Target, a retrotransposon gag domain-containing protein from Austropuccinia psidii MF-1 (possibly one domain of it): MGQALLKEVPKLEEWPHFSGEGEYEHMKFIRGINMIKEDFELPDRLVTAIFNTLFTRSAHRWYIKLRQEHGHQSWTRWKTQIIKK

Starting binder, a nanobody of 125 residues: EVQLLESGGGLVQPGGSLRLSCAASGRTRGIFAMGWFRQAPGKGREFVATIIWGDGSTYYGDSVKGRFTISRDNSKNTAYLQMNSLRAEDTAVYYCAAMVRVTLKFGNPEAYDYWGQGTQVTVSS

The predicted pose of the binder on its target:
Amino acid sequence: MGQALLKEVPKLEEWPHFSGEGEYEHMKFIRGINMIKEDFELPDRLVTAIFNTLFTRSAHRWYIKLRQEHGHQSWTRWKTQIIKK
Amino acid sequence: EVQLLESGGGLVQPGGSLRLSCAASGRTRGIFAMGWFRQAPGKGREFVATIIWGDGSTYYGDSVKGRFTISRDNSKNTAYLQMNSLRAEDTAVYYCAAMVRVTLKFGNPEAYDYWGQGTQVTVSS
């Protein structure tokens, strides 16, 4: 299995998603993202690059609005925004 | 399953331009990045360019920087490779590839999970 290391990184569809519609969803999402980021030593830039896919339903509309208002934001700033929502 | 269909290849003179397209279909919601590799006769696959699907960030191989531009159309699930200032050494079969795992290994063909069948680009004087 010469591909074992690459196969250990979760597929994008297996990452946590955030709909903005579940109880305590924001803390589950943040913890899930942080765990993957730490386990695979992913830089913040990669994590924020996939948010267009990870935010769904009403959270996706909210994400688009924030991108229009603030442009690119760090994972730290995104965590603050997710907690306020 | 993701299916990738390249188009836009052909014969062009040195200094000319060509635009390749790669249309993705099937389970495209899981695509992290799409890119191009090329393979000239007798050589291995060479990284050309990749775009991250979610934020549009781009990465280029050293041999094509400044001449090639990768882009995407969100509404069509399609990536484009604009190739300018073409040279004879750009002659190759160009393969579209899709990556579904979140990684920085854009130059490594093993990181890409789906591949198109290729389109020929020939630069000839």

Residues are numbered sequentially along each chain, not by an antibody scheme. The site on the target combines a stretch near the N terminus, roughly L6 to W15, with a largely helical patch from L42 to T53. The nanobody reaches it with all three of its binding loops, CDR1, CDR2 and CDR3.

Nothing here has been measured: the structures and the effects on binding are all computed predictions. Each step mutates the best design so far and is judged against it.

## Step 1: D55I

D55I brings a large decrease in predicted binding. The binder's D55, in CDR2, rests against target A49, and with isoleucine there the complex can no longer be placed reliably. A hydrophobic side chain might seem a natural partner for alanine, but the small, charged aspartate apparently supplies something it cannot.

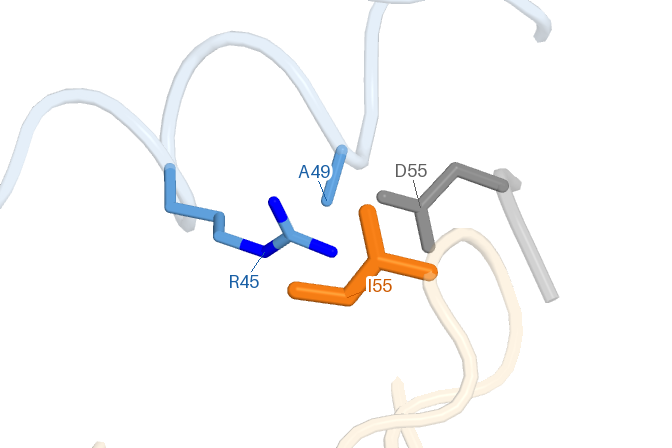
D55I beside target R45 and A49, with the old side chain in gray, the new one in orange and the target's residues in blue. Here and below, any dashes link polar atoms that lie close in one sampled model; only those that persist from model to model count as bonds in the text.

## Step 2: V102L

The computed effect of V102L on binding is negative. In CDR3, the binder's V102 sits among target L12, W15, L46 and I50, while the leucine variant has no dependable pose. Both residues are hydrophobic, so the difficulty is probably leucine's greater length and different branching.

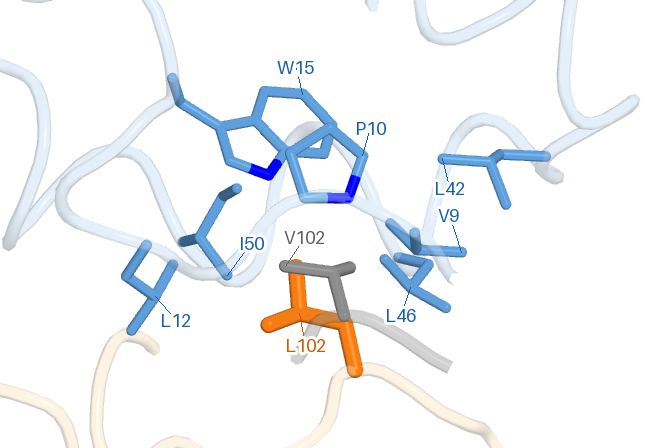
V102L among target L12, W15, L42, L46 and I50.

## Step 3: R101N

Introduce R101N and predicted binding declines steeply. The binder's R101, also in CDR3, hydrogen-bonds to the backbone of target K7 and V9 and lies against K7 and K11. Asparagine leaves the binding mode uncertain. It removes a positive charge close to target K11, but is probably too short to replace arginine's contacts.

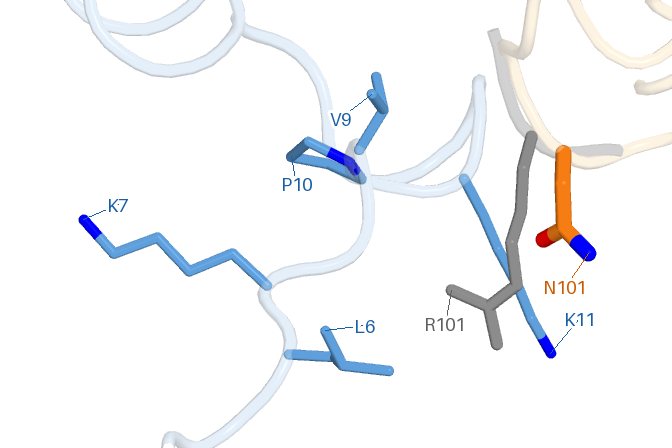
R101N near target K7, V9, P10 and K11.

## Step 4: V100D

For the V100D variant, modelled binding is essentially unchanged. Valine and aspartate at this CDR3 position both touch target K11 and form a backbone-to-backbone hydrogen bond with target L12. A main-chain bond needs no particular side chain, which may explain the tolerance. The binder keeps V100.

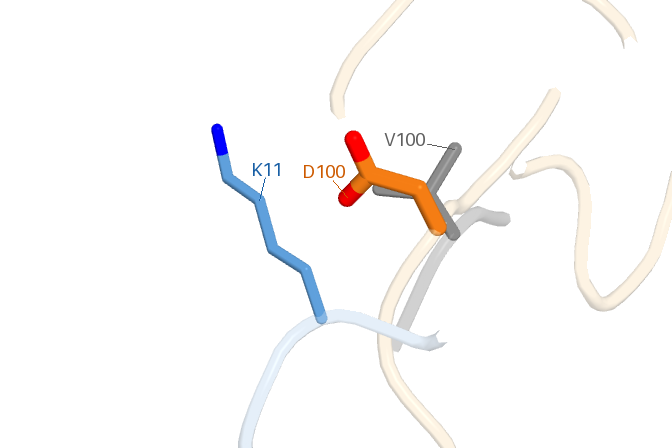
V100D beside target K11.

## Step 5: R101Q/E110L

With R101Q/E110L, association is predicted to be less favorable. The binder gives up R101, with its bonds to the target backbone, and E110, a CDR3 residue that only grazes target L6. No reliable arrangement emerges. Step 3 makes the lost arginine the likelier cause, though the two mutations are not separated here.

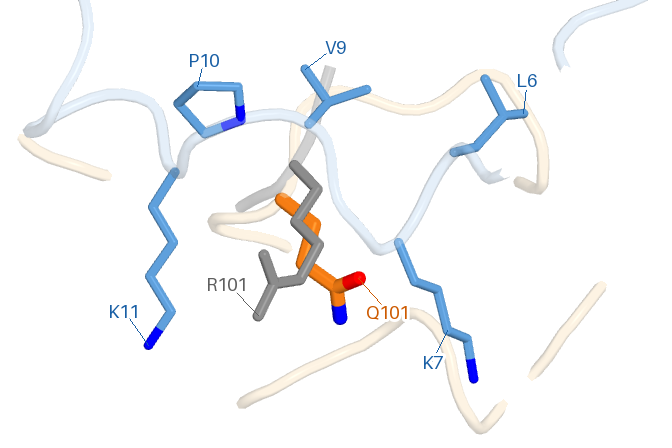
R101Q near target K7, V9, P10 and K11.

## Step 6: L104V

The L104V variant is modelled as a stronger binder. Leucine at this CDR3 position lies against target P43 and L46, and so does valine, so the contacts do not explain the gain. The shorter side chain may simply settle more easily on this nonpolar surface. L104V is carried forward.

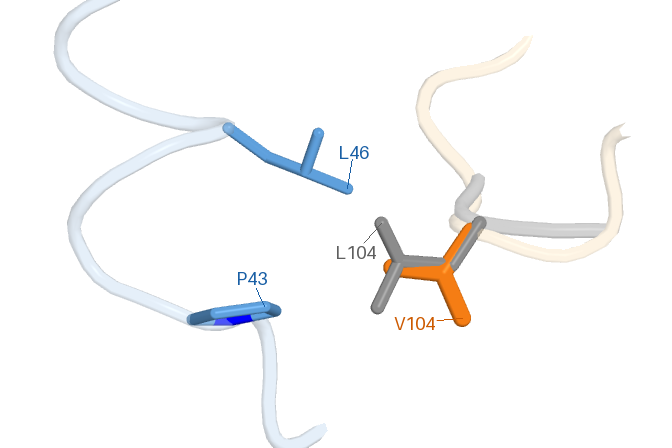
L104V against target P43 and L46.

## Step 7: R101F

Predicted binding falls sharply with R101F. The binder's R101 now lies along target K7, V9 and K11, still bonded to the backbone of K7 and V9. With phenylalanine, the pose is unresolved. The ring offers bulk but no hydrogen-bond donor, suggesting that size alone cannot stand in for arginine.

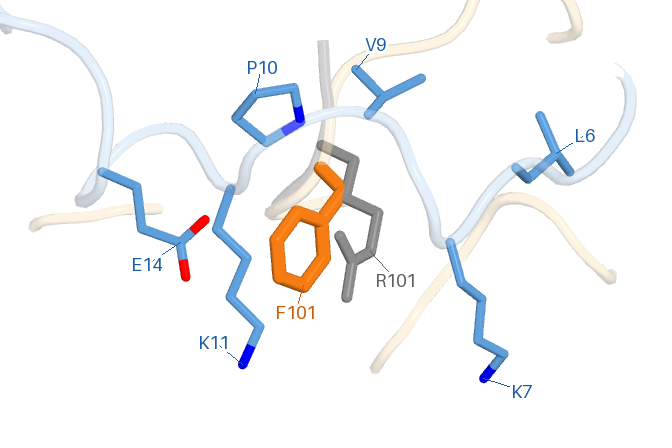
R101F, laid onto the earlier design's pose, near target K7, V9, K11 and E14.

## Step 8: V102Y

V102Y has a strongly negative computed effect on binding. The binder's valine nestles against target W15, L46 and I50, whereas tyrosine gives no trustworthy complex. Leucine lost ground here and the bigger tyrosine loses more, as expected of a hydrophobic pocket with little room to spare.

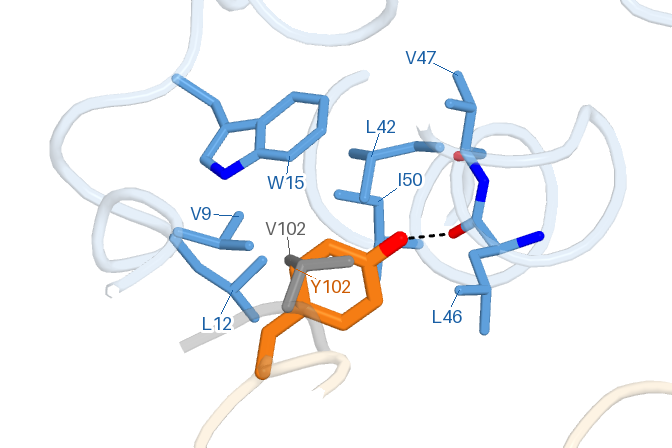
V102Y among target L12, W15, L42, L46 and I50.

## Step 9: D55L

Introduce D55L and the prediction is a large decline in binding. The binder loses the aspartate that touches target A49 and, as with isoleucine, has no well-defined position on the target. Since two differently branched side chains fare alike, the missing carboxylate is a more plausible cause than the branching.

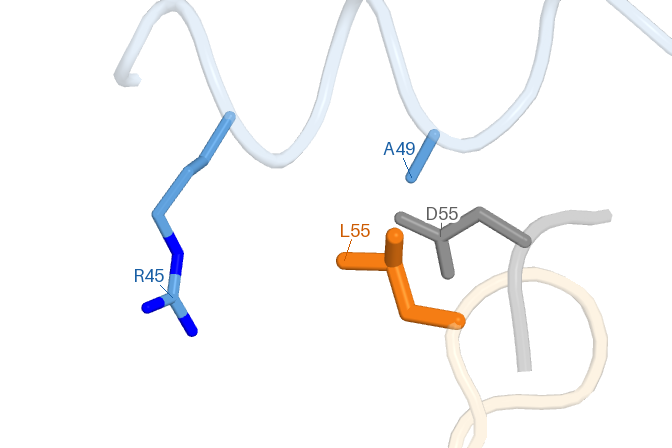
D55L beside target R45 and A49.

## Step 10: T103V

With T103V, binding is expected to stay about the same. In CDR3, the binder's T103 only brushes target L6 and L46. Valine, with a methyl in place of the hydroxyl, packs against target L6 and V9, and the binder's E110 gains a hydrogen bond to target Q3. These additions bring no clear benefit, so T103 stays.

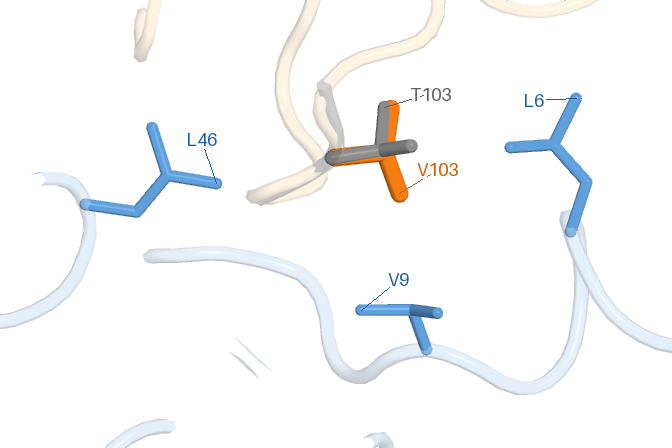
T103V near target L6, V9 and L46.

## Step 11: G30Y

For the binder carrying G30Y, the computed association is more favorable. Glycine at this CDR1 position hardly reaches target L12 and E13, while tyrosine lies against both and against target T53. The binder's R29 also gains a hydrogen bond to the backbone of T53, and its V102 meets target L42. The ring probably fills vacant space and helps seat the loops. G30Y is carried forward.

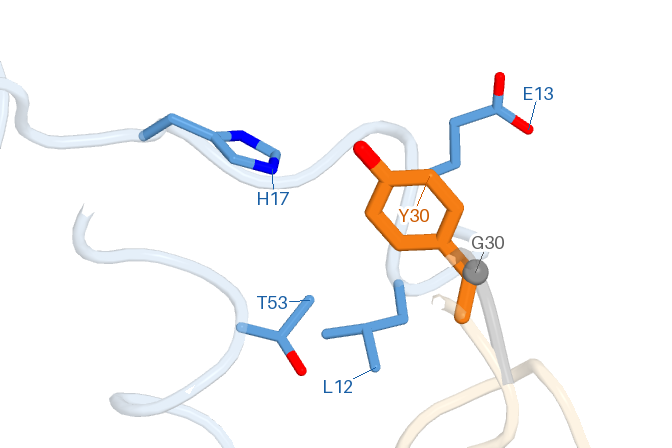
G30Y with target L12, E13, H17 and T53.

## Step 12: T103I

The T103I variant seems no different in modelled binding. Like valine, isoleucine turns threonine's glancing contacts into packing on target L6 and V9. Meanwhile the binder's K105 and A111 lose their contact with L6, so the changes may cancel. T103 is retained.

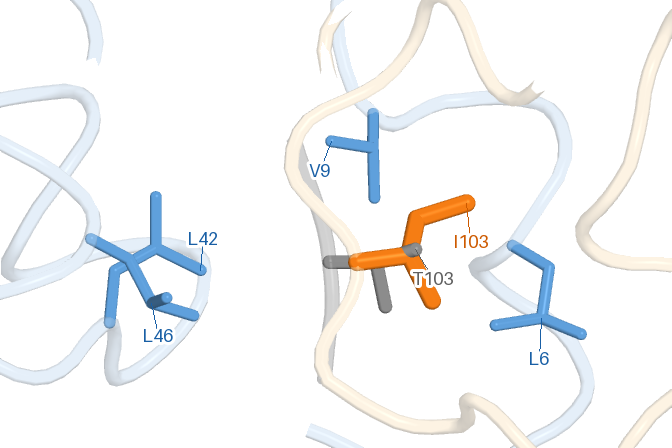
T103I near target L6, V9, L42 and L46.

## Step 13: F32Y

F32Y causes a large drop in predicted binding. The binder's F32, in CDR1, packs against target L46 and I50; tyrosine keeps I50 but trades L46 for L12. The loss comes despite new links to target K7, a backbone hydrogen bond involving the binder's E110 and a salt bridge from its D113. One likely reason is the cost of placing a hydroxyl among hydrophobic side chains.

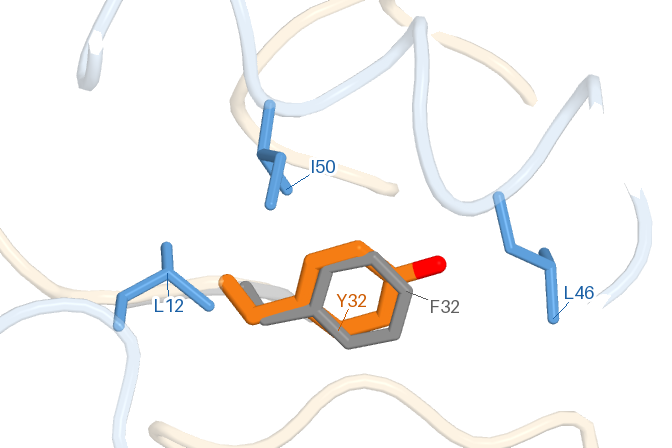
F32Y among target L12, L46 and I50.

## Step 14: E110D

The computed outcome of E110D is flat. Either acidic residue at this binder position merely skims target L6, so shortening the side chain while keeping its charge has little to disturb. E110 remains.

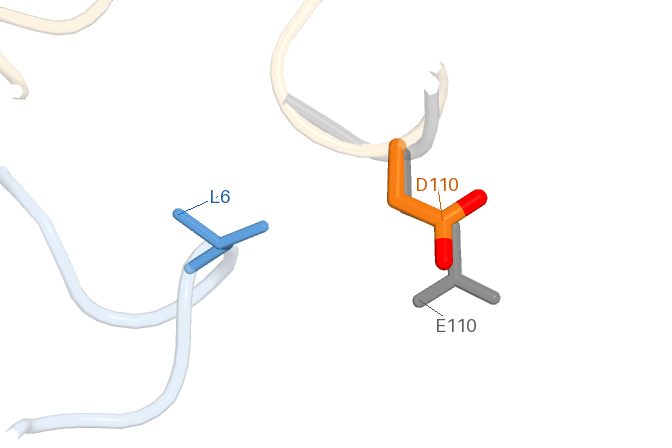
E110D near target L6.

## Step 15: M99G/V100L

Introduce M99G/V100L and predicted binding improves. In the binder's CDR3, position 99 has no lasting target contact before or after, and L100 keeps valine's packing on target K11 and its backbone bond to target L12.

The changes show up elsewhere. The binder's R101 leaves target K7 and packs against target E8, forming a salt bridge with it. The binder's F32 exchanges target L46 for L12, so that exchange alone is unlikely to explain step 13. CDR3 may have resettled, but neither mutation can be credited separately. Both are carried forward.

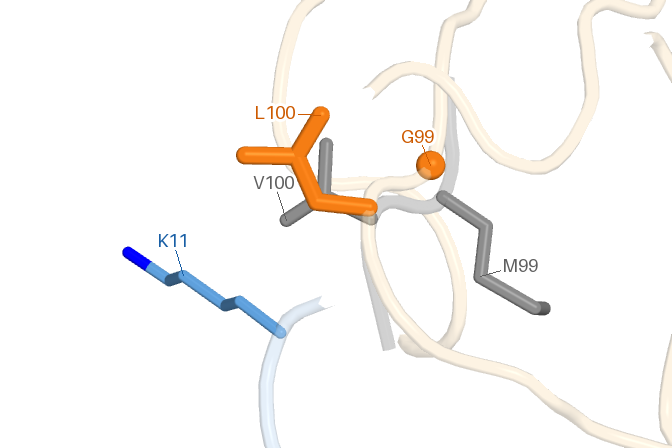
M99G/V100L with target K11.

## Step 16: S57I/R101T

For the S57I/R101T variant, binding is predicted to deteriorate greatly. In CDR2, isoleucine packs on target R45, which serine scarcely reached. T101 touches only target V9, giving up arginine's salt bridge with E8, backbone bond to V9 and packing on K11. The binder's Y30 gains a hydrogen bond to target H17, while its F32 loses target L12. Earlier steps point to the loss of R101, although S57I is not tested alone.

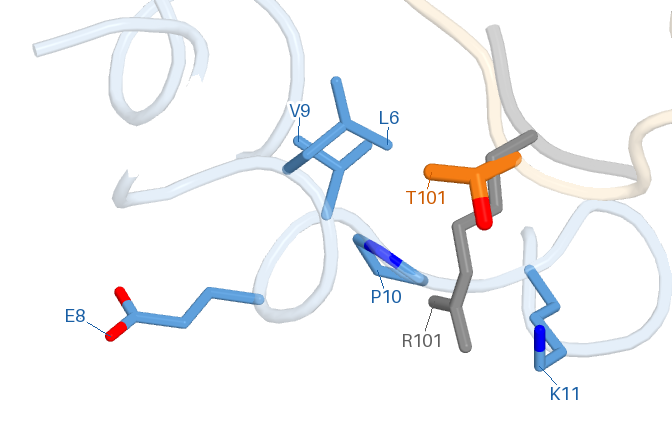
R101T near target E8, V9, P10 and K11.

## Step 17: R29S/S57Y

With R29S/S57Y, modelled association is on par with the best design so far. In CDR1, serine gives up arginine's hydrogen bond to the backbone of target T53 and keeps only a faint contact. In CDR2, tyrosine adds packing on target R45. The effects may offset each other, or both may be small. Neither mutation is kept.

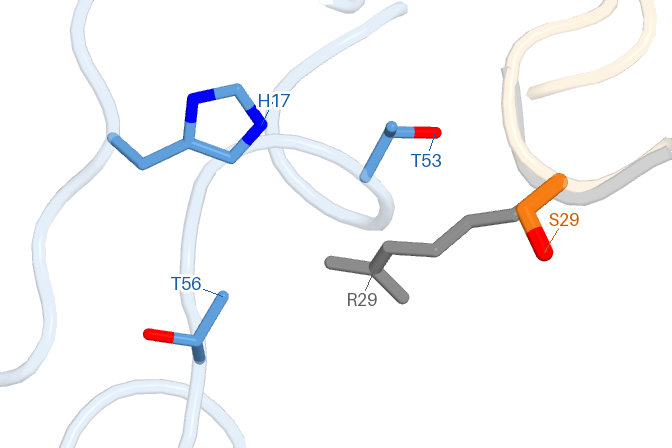
R29S near target H17, T53 and T56.

## Step 18: L100Q

The L100Q variant is predicted to bind about as well as its parent. Glutamine preserves both the packing on target K11 and the backbone bond with target L12. Together with step 4, this suggests that the binder's position 100 works mainly through its main chain. L100 stays.

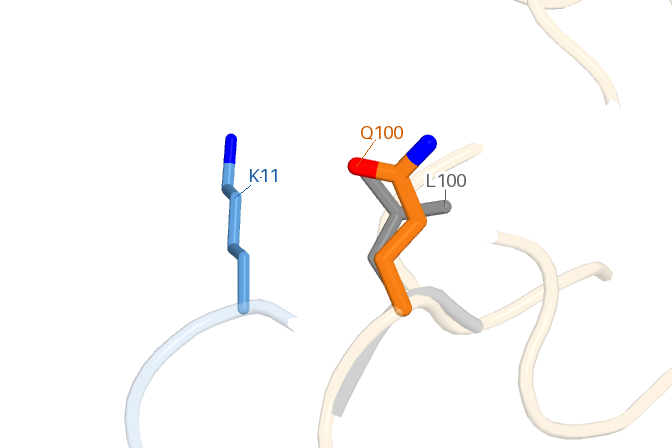
L100Q beside target K11.

## Step 19: D55K

D55K produces a large decrease in computed binding. By now the binder's D55 forms a salt bridge with target R45 as well as touching A49, and the lysine variant cannot be positioned with confidence. Lysine would bring a positive charge toward the arginine. Isoleucine, leucine and lysine all lack the negative charge, a plausible common reason for their losses.

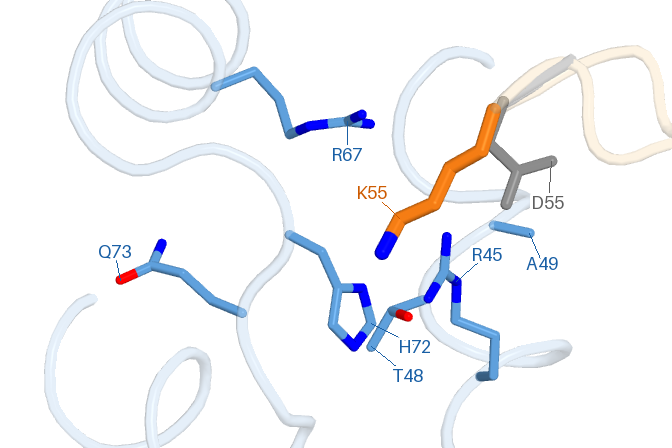
D55K, laid onto the earlier design's pose, near target R45, T48, A49 and R67.

## The final design

The best design overall comes from step 15 and carries G30Y/M99G/V100L/L104V. It is predicted to bind far better than the starting nanobody, with moderate confidence in the modelled interface.

Final sequence: EVQLLESGGGLVQPGGSLRLSCAASGRTRYIFAMGWFRQAPGKGREFVATIIWGDGSTYYGDSVKGRFTISRDNSKNTAYLQMNSLRAEDTAVYYCAAGLRVTVKFGNPEAYDYWGQGTQVTVSS

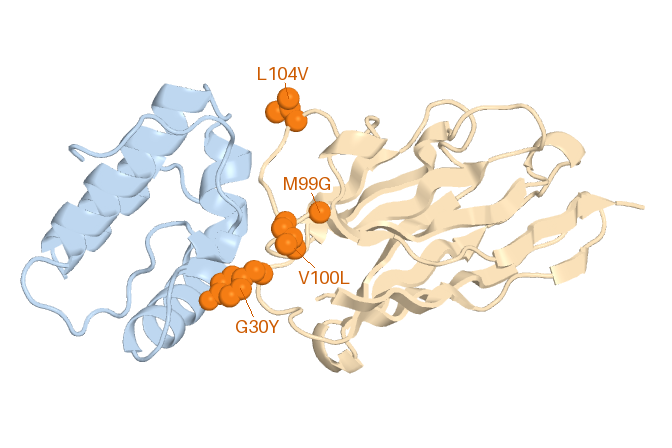
The whole final complex, with the target in pale blue, the binder in pale orange and the side chains that differ from the start as orange spheres.

## What this target wants

The predictions favor a closely fitted hydrophobic center. Binder position 102 suits a compact valine against target W15, L42, L46 and I50, and position 32 suits phenylalanine against target L12 and I50. Beside them, valine is preferred to leucine at 104, on target P43, while the binder's F106 covers target L46. There is room for a large side chain at 30, where tyrosine spans target L12, E13 and T53.

Around that center, the models favor specific charges: arginine at binder position 101, reaching target E8 and the backbone of V9, and aspartate at 55, facing target R45. The binder's R27 also pairs with target E13, though it is never varied. Position 100 supplies a backbone bond to target L12 and accepts quite different side chains, and glycine at 99 is favored in combination with L100.

The changes to avoid, on these predictions, are replacing the binder's R101 or D55, enlarging its V102 and adding a hydroxyl to its F32. Extra hydrophobic packing from position 103 onto target L6 and V9 offers no clear gain.